Side-chain choices in a minibinder against an HPr family phosphocarrier protein

This site on an HPr family phosphocarrier protein from Bacillota poses a problem of mixed chemistry. Methionines, a leucine and small helical residues lie close to positively charged lysines and arginines, so a binder must accommodate oily and polar groups within one compact footprint. The binder here is a 93-residue minibinder that faces the site with several strands and a helix.

Target sequence: MKSFSYTVKDELGIHARPAGMLVKEVKNFKSKVTLEKDGKVIDATRLMAVMSMGVKKDQTVTITVEGADEDAAYDALKSFFETNL

Starting binder sequence: DIEGLILNLDMIDYEDPFLSVKVSIYFDEDDNLIFEFRDLYERKRYPSRFKASELSDDEIKEIIDNIAEDFGKNLDGVYEQVVKRKREVIASQ

Folding the sequences together gives this model.
């Protein structure tokens, strides 16, 4: 199990475009991926859940990956957030 | 307050009520494409607004296919209507 936290830089937060890209990225891996903000934990394969978190600029989310390919998922998701959010 | 409404769906998550949501897809008065997600538990709205030419057809399909998967529905008709309206807006510019 691996996790990292990321403070969102995108002016619009995690809006529909990056949220859709995130869900697609997560679905490439076998690992379970969750997002956490303010004690709320959601499954990152569900677009509606990601959007319902309401993550805005300057808010910090914690990403957790656990599974057989967790090292690859961790690296890909860390790069995804740094590049797109 | 929405002209051009194409989709309006609710999902009530009985196992996790914090995930009860509503999605709306429409074109606003300025012909922007809107994907609005509403958290029904906290009553908060999260609109994503795009100029008609800003999203490609493939990007639109990606967002709609993710919604379709979450709701367990076929939304190909919704995709076709969004793309049709997008093309009409662009043609009128």
């Amino acid at each position: 199990m691996k996790s990292f936290s990321y403070t969102v830089k995108d002016e619009l937060g995690i809006h529909a475009r990056p949220a859709g890209m995130l869900v697609k990225e997560v679905k490439n891996f076998k690992s379970k991926v969750t997002l956490e903000k303010d004690g709320k934990v959601i499954d990152a394969t569900r677009l509606m859940a990601v959007m319902s978190m309401g993550v805005k600029k300057d808010q910090t989310v914690t990403i957790t990956v656990e599974g057989a390919d967790e090292d690859a998922a961790y690296d890909a998701l860390k790069s995804f957030f740094e590049t797109n959010l | 307050d929405i002209e051009g409404l194409i989709l309006n769906l609710d999902m009530i998550d009985y196992e996790d009520p914090f995930l009860s949501v509503k999605v709306s897809i429409y074109f606003d008065e300025d012909d922007n494409l809107i994907f609005e997600f509403r958290d029904l538990y906290e009553r908060k709205r999260y609109p994503s607004r795009f100029k008609a030419s800003e999203l490609s057809d493939d990007e639109i399909k990606e967002i709609i296919d993710n919604i379709a998967e979450d709701f367990g529905k076929n939304l190909d008709g919704v995709y076709e209507q969004v793309v049709k309206r997008k093309r009409e807006v662009i043609a009128s510019q």

All structures and binding outcomes here are computational estimates, and none has been measured. Each variant is built on and compared with the current lead, initially the starting binder.

M11Q+Y46Q is predicted to weaken binding. In the lead, binder Met11 rests against target Met48, while binder Tyr46 covers target Met51, Ser52 and Gly54. The variant cannot be placed reliably on the target. Two polar glutamines may be poor substitutes for this packing, but their separate effects are unknown, and neither is kept.

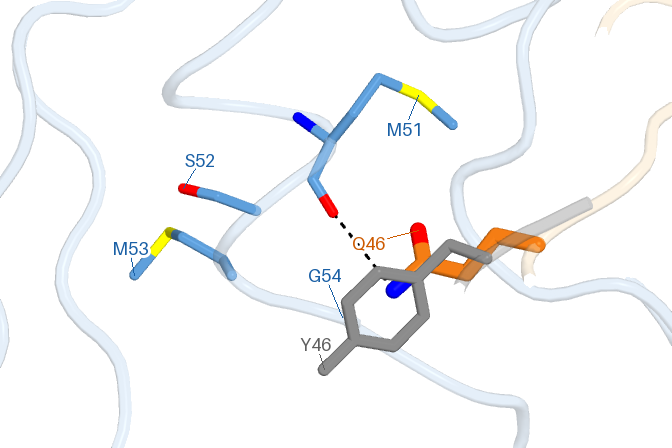
Y46Q beside target Met51, Ser52, Met53 and Gly54, with the old side chain gray, the new one orange and target residues blue. These views use one predicted model apiece and draw its polar contacts as dashes; the description keeps to bonds found in a majority of the models.

With F37T, the binder is less likely to bind, by the model. Phe37 projects from the binder's third strand onto target Leu47, Met48 and Met51. The threonine variant has no dependable bound structure, though a short, partly polar side chain plausibly cannot span this hydrophobic cluster. Phenylalanine stays.

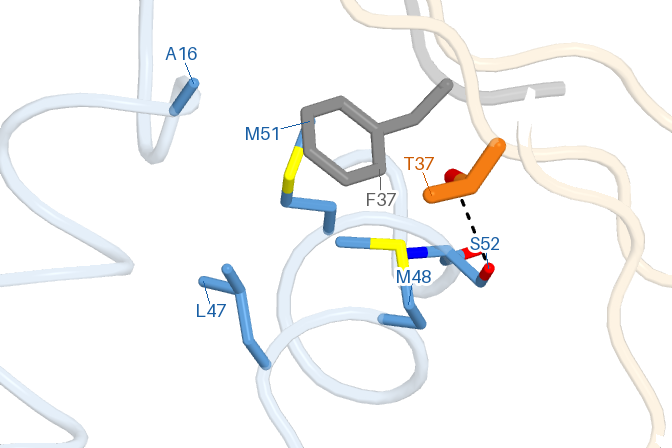
F37T among target Ala16, Leu47, Met48, Met51 and Ser52.

F50Q is expected to reduce affinity. On the binder's fourth strand, Phe50 lies against target Ala16 and Arg17. Where glutamine would sit is uncertain, but it lacks the broad, flat face that probably suits these residues. The lead is unchanged.

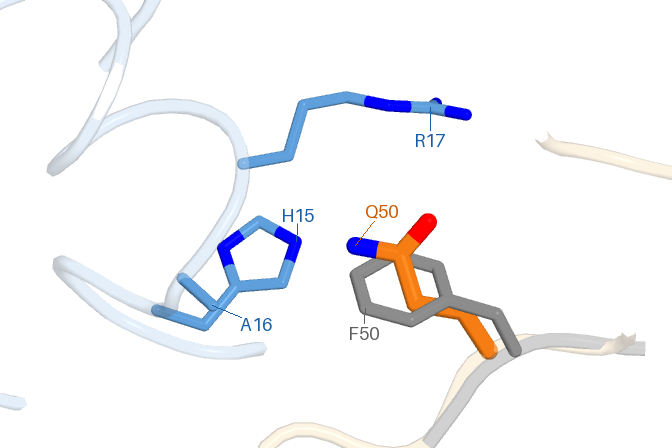
F50Q near target His15, Ala16 and Arg17, with the variant laid onto the earlier design's pose.

The model predicts that S48E destabilizes the complex. Binder Ser48, on the same strand, touches target Ala16 and hydrogen bonds to its backbone. No trustworthy arrangement emerges for the variant. Glutamate may be too long, and too costly to strip of water, for a place so near the target's main chain. Serine is retained.

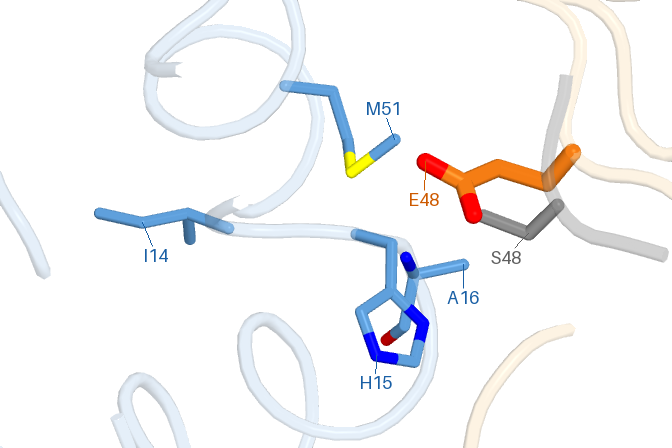
S48E with target Ile14, His15, Ala16 and Met51.

E62L is predicted to bind far better. Glu62, on the binder's first helix, forms a salt bridge with target Lys24, whereas leucine settles against target Gly20, Met21 and Lys24. Binder Phe18 also gains contact with target Lys40. Glycine leaves a helix surface open, and methionine and the stem of lysine offer nonpolar carbon, so this patch appears to suit a hydrophobic partner. The variant becomes the current lead.

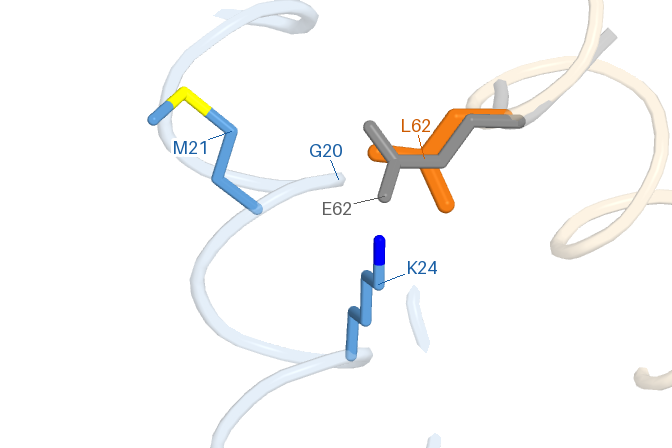
E62L facing target Gly20, Met21 and Lys24.

L19W+F37L is predicted to bind worse. In a binder loop, Leu19 only grazes target Arg46 and Ala49, and tryptophan makes fuller contact with target Ile42 and Ala49. Binder Leu37 keeps target Met48 and Met51 but exchanges Leu47 for Ser52. Binder Phe18 also loses target Lys40, and binder Tyr46 loses target Met51. A preference for a ring at binder position 37 would fit both this result and F37T, although the tryptophan may share the blame. Both mutations are dropped.

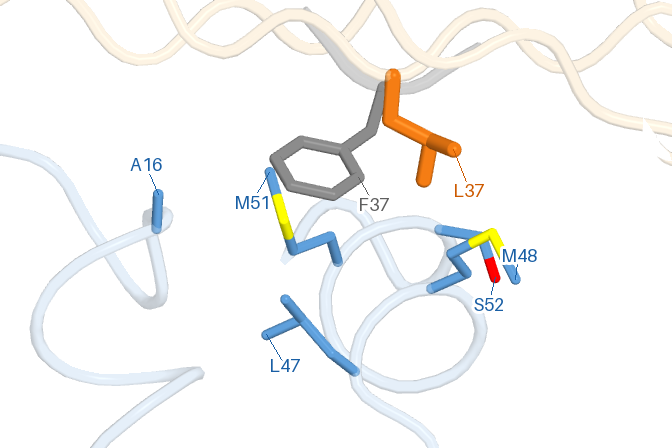
F37L alongside target Ala16, Leu47, Met48, Met51 and Ser52.

F50Y is expected to enhance affinity. Binder Phe50 contacts target His15, Ala16 and Arg17 in the current lead. Tyrosine keeps a ring against His15 and Arg17 while adding hydrogen bonds to His15 and to the backbone of Ala16 and Arg17. The likely benefit is that its hydroxyl finds polar partners without giving up aromatic packing. Elsewhere, binder Glu59 gains packing against target Arg17, and binder Phe18 parts from target Lys40. F50Y is carried forward with E62L.

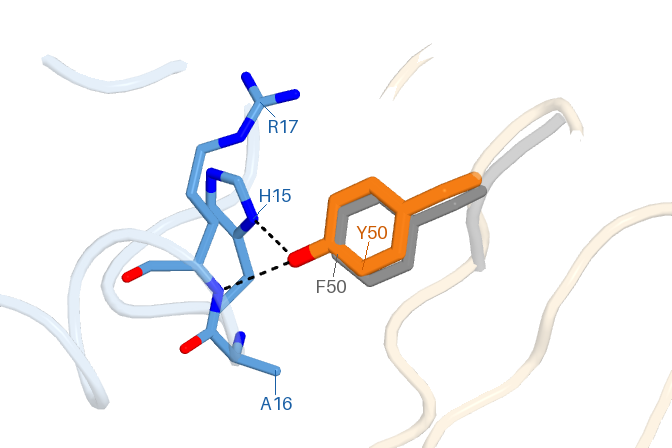
F50Y next to target His15, Ala16 and Arg17.

D70Y is predicted to weaken binding greatly. Asp70, on the binder helix, touches target Arg46 and Met48, forms a salt bridge with Arg46, and hydrogen bonds to the backbone of target Leu47 and Met48. Tyrosine retains only packing with Met48. Binder Ile67 gains contact with that methionine too, but binder Phe35 loses target Ala16, and binder Asn66 loses a hydrogen bond to the backbone of target Gly20. A small carboxylate suits the exposed amides at the start of a helix, a role the bulky ring probably cannot fill. Aspartate stays.

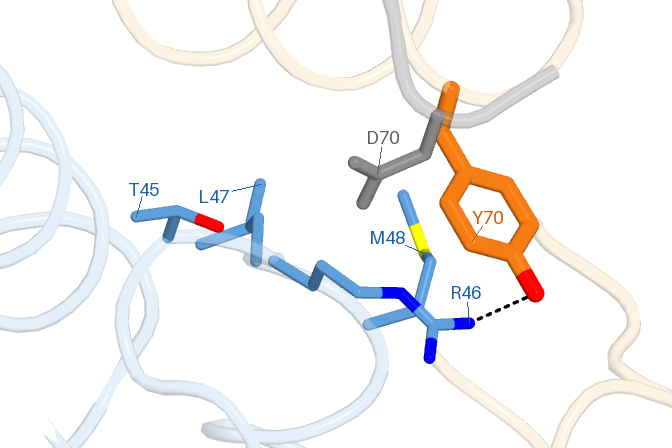
D70Y with target Thr45, Arg46, Leu47 and Met48.

By the model, L55Q+E69H is far less likely to bind. In the lead, binder loop residue Leu55 leans on target Arg17, and binder helix residue Glu69 pairs with target Lys27. The variant's position on the target is unresolved. Glutamine is more polar than leucine and histidine lacks glutamate's negative charge, so either mutation or both could be responsible. Neither is adopted.

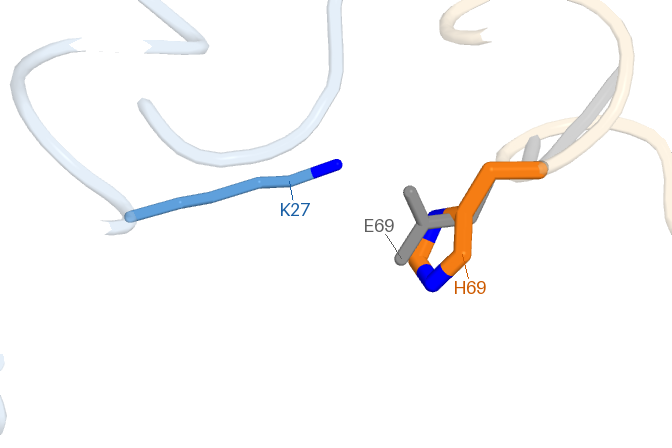
E69H near target Lys27, with the variant superimposed on the earlier design's pose.

D70M is predicted to destabilize the complex severely. The binder adopts a different pose, in which its Met70 touches target Met48 and Met51, without aspartate's salt bridge or backbone hydrogen bonds. Since both a flexible side chain and an aromatic one fare badly here, the polar network seems to be what matters. The lead keeps Asp70.

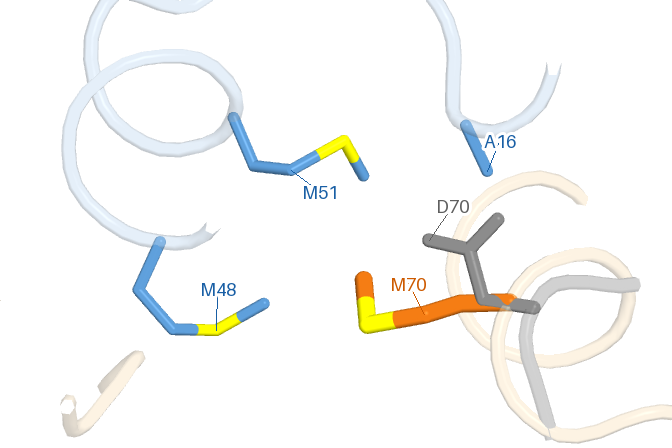
D70M with target Ala16, Met48 and Met51, with the old binder laid onto the new pose.

The reversion L62E is expected to reduce affinity. Like leucine, binder Glu62 now lies against target Gly20, Met21 and Lys24, and it adds a salt bridge to Lys24 and a hydrogen bond to the Met21 backbone. The contacts alone therefore do not explain the loss. Partly burying a carboxylate may cost more in lost hydration than these bonds repay, which would also fit E62L. Leucine remains.

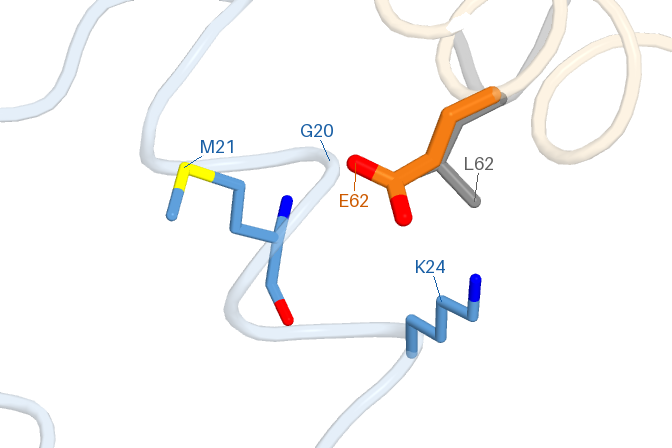
L62E against target Gly20, Met21 and Lys24.

K22G is predicted to stabilize the complex. Position 22, on the binder's second strand, has only marginal contact with target Met48 as either lysine or glycine, while binder Phe37 gains contact with target Ala16. The local contacts offer no clear cause. Removing a positive charge near a basic site, or letting the sheet adjust, might contribute. K22G joins the current lead.

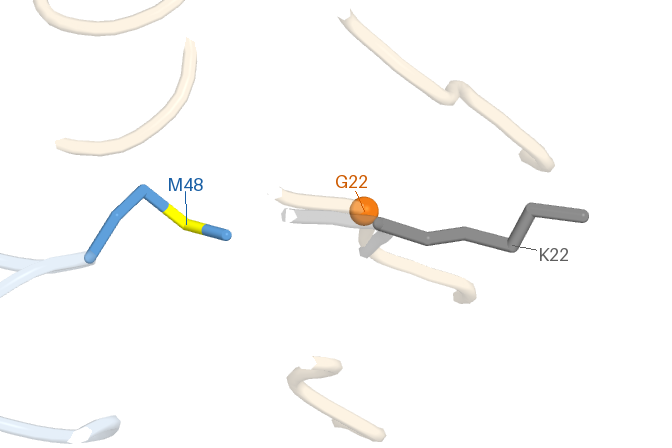
K22G in the vicinity of target Met48.

E54Y leaves predicted binding about the same. Binder Glu54, in a loop, hydrogen bonds through its backbone to target Arg17, whereas Tyr54 merely brushes that arginine. This suggests that neither the bond nor the negative charge is decisive here. The mutation is not carried forward.

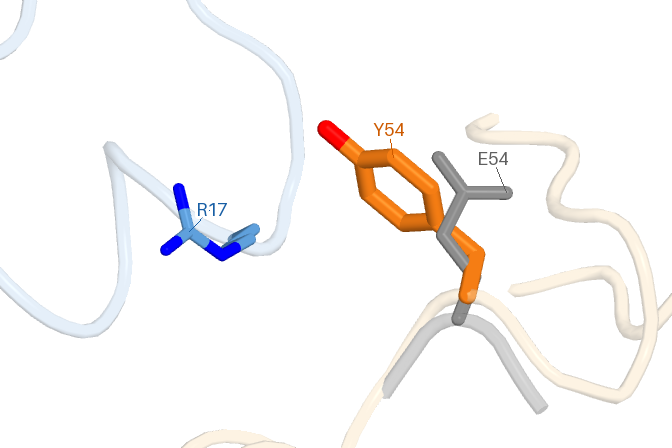
E54Y beside target Arg17.

With I67Y, the binder is predicted to bind much worse. Ile67, on the binder helix, hardly reaches target Leu47, while tyrosine presses against both Leu47 and Met48. Around it, binder Phe37 loses target Ala16 and Leu47 and picks up Ser52, which binder Tyr46 no longer contacts. The larger ring appears to make its contacts by displacing well-seated neighbors. Isoleucine is kept.

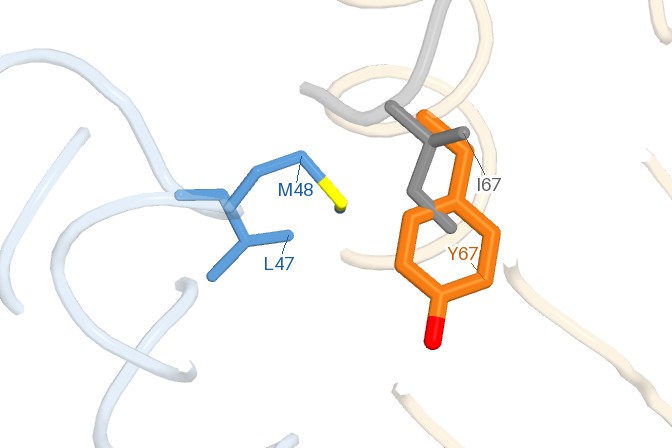
I67Y facing target Leu47 and Met48.

D39N+N66L is predicted to strengthen binding. On the binder's third strand, Asp39 forms a salt bridge with target Lys40; Asn39 instead touches target Ser52 and hydrogen bonds to its backbone. On the binder helix, Leu66 keeps asparagine's contacts with target Val23 and Leu47 and extends to Gly20 and Lys27. Binder Phe18 regains target Lys40, and binder Leu62 loses target Met21. Both an amide able to donate a hydrogen bond and broader nonpolar coverage are plausible benefits, but no variant separates them. The pair enters the current lead.

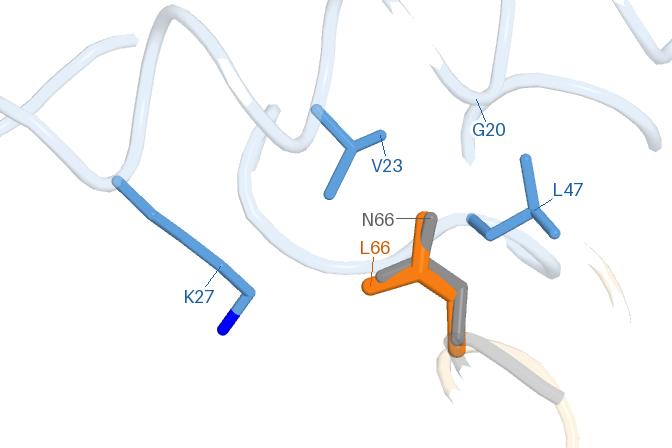
N66L among target Gly20, Val23, Lys27 and Leu47.

Expected affinity is essentially unchanged by F71I. Either side chain at this binder helix position rests on target Met48, so an aliphatic group seems able to stand in for the ring. A new hydrogen bond from the backbone of binder Phe18 to target Lys40 brings no evident advantage, and the lead retains Phe71.

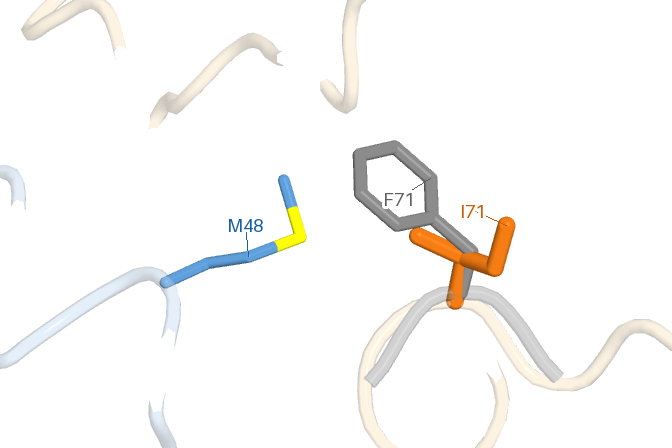
F71I next to target Met48.

The I63L variant is about as likely to bind as the current lead, by the model. On the binder helix, leucine preserves isoleucine's contact with target Ala16. Binder Phe35 loses that alanine and binder Glu59 loses its packing against target Arg17, apparently at little net cost. Ile63 stays.

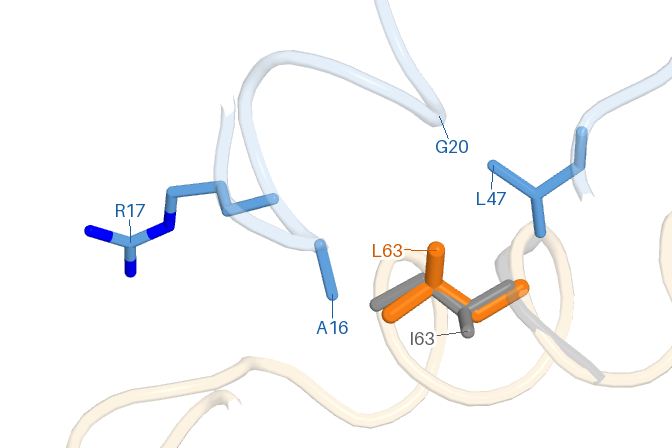
I63L with target Ala16, Arg17, Gly20 and Leu47.

I63V makes no appreciable difference to predicted binding. The smaller valine still reaches target Ala16, although binder Phe18 loses contact with target Lys40. Together with I63L, this suggests that the position tolerates several aliphatic shapes. The lead is unchanged.

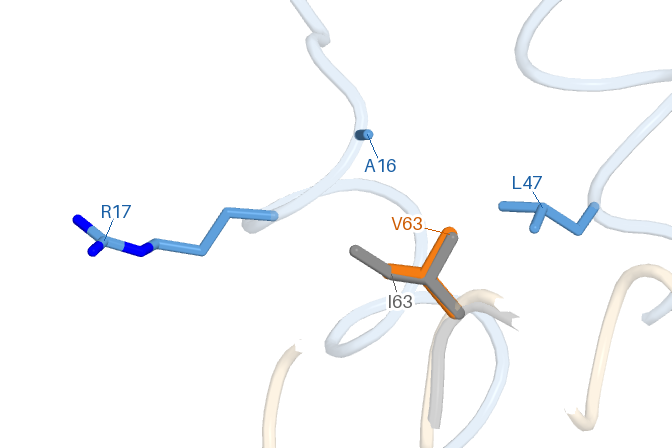
I63V near target Ala16, Arg17 and Leu47.

The best design overall carries K22G+D39N+F50Y+E62L+N66L. It is predicted to bind far better than the starting binder, and its interface is modelled with confidence.

Its sequence is: DIEGLILNLDMIDYEDPFLSVGVSIYFDEDDNLIFEFRNLYERKRYPSRYKASELSDDEIKLIIDLIAEDFGKNLDGVYEQVVKRKREVIASQ

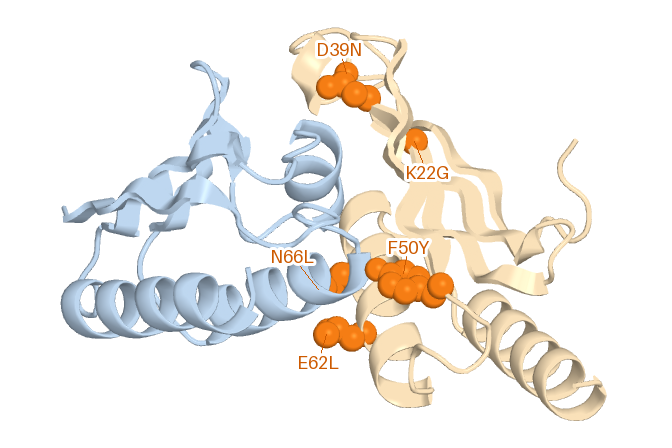
The whole final complex, with the target pale blue, the binder pale orange and side chains that differ from the start shown as orange spheres.

The predictions favor a binder that covers the target's nonpolar surfaces with well-fitted hydrophobic side chains. Target Leu47, Met48 and Met51 are best served by phenylalanine among the residues tried at binder position 37, with binder Val21, Val23 and Phe71 also surrounding Met48. The target helix around Gly20 and Lys24 prefers leucine to glutamate at binder position 62. Binder Leu66 continues that coverage, though its support comes only in combination with Asn39. There is latitude at binder position 63 for isoleucine, leucine or valine, and at 71 for phenylalanine or isoleucine. Glycine is favored over lysine at binder position 22, for uncertain reasons.

The best-supported polar groups are those that meet the target's backbone: binder Asp70 at target Leu47 and Met48, with a salt bridge to Arg46, and binder Tyr50 and the small Ser48 around target Ala16. Binder Met11, Tyr46, Leu55 and Glu69 are prudent to retain, although they are tested only in pairs. The predictions argue against exchanging binder Asp70 for hydrophobic bulk, removing the rings at positions 37 and 50, placing glutamate at 48 or 62, or crowding position 67 with a large aromatic side chain.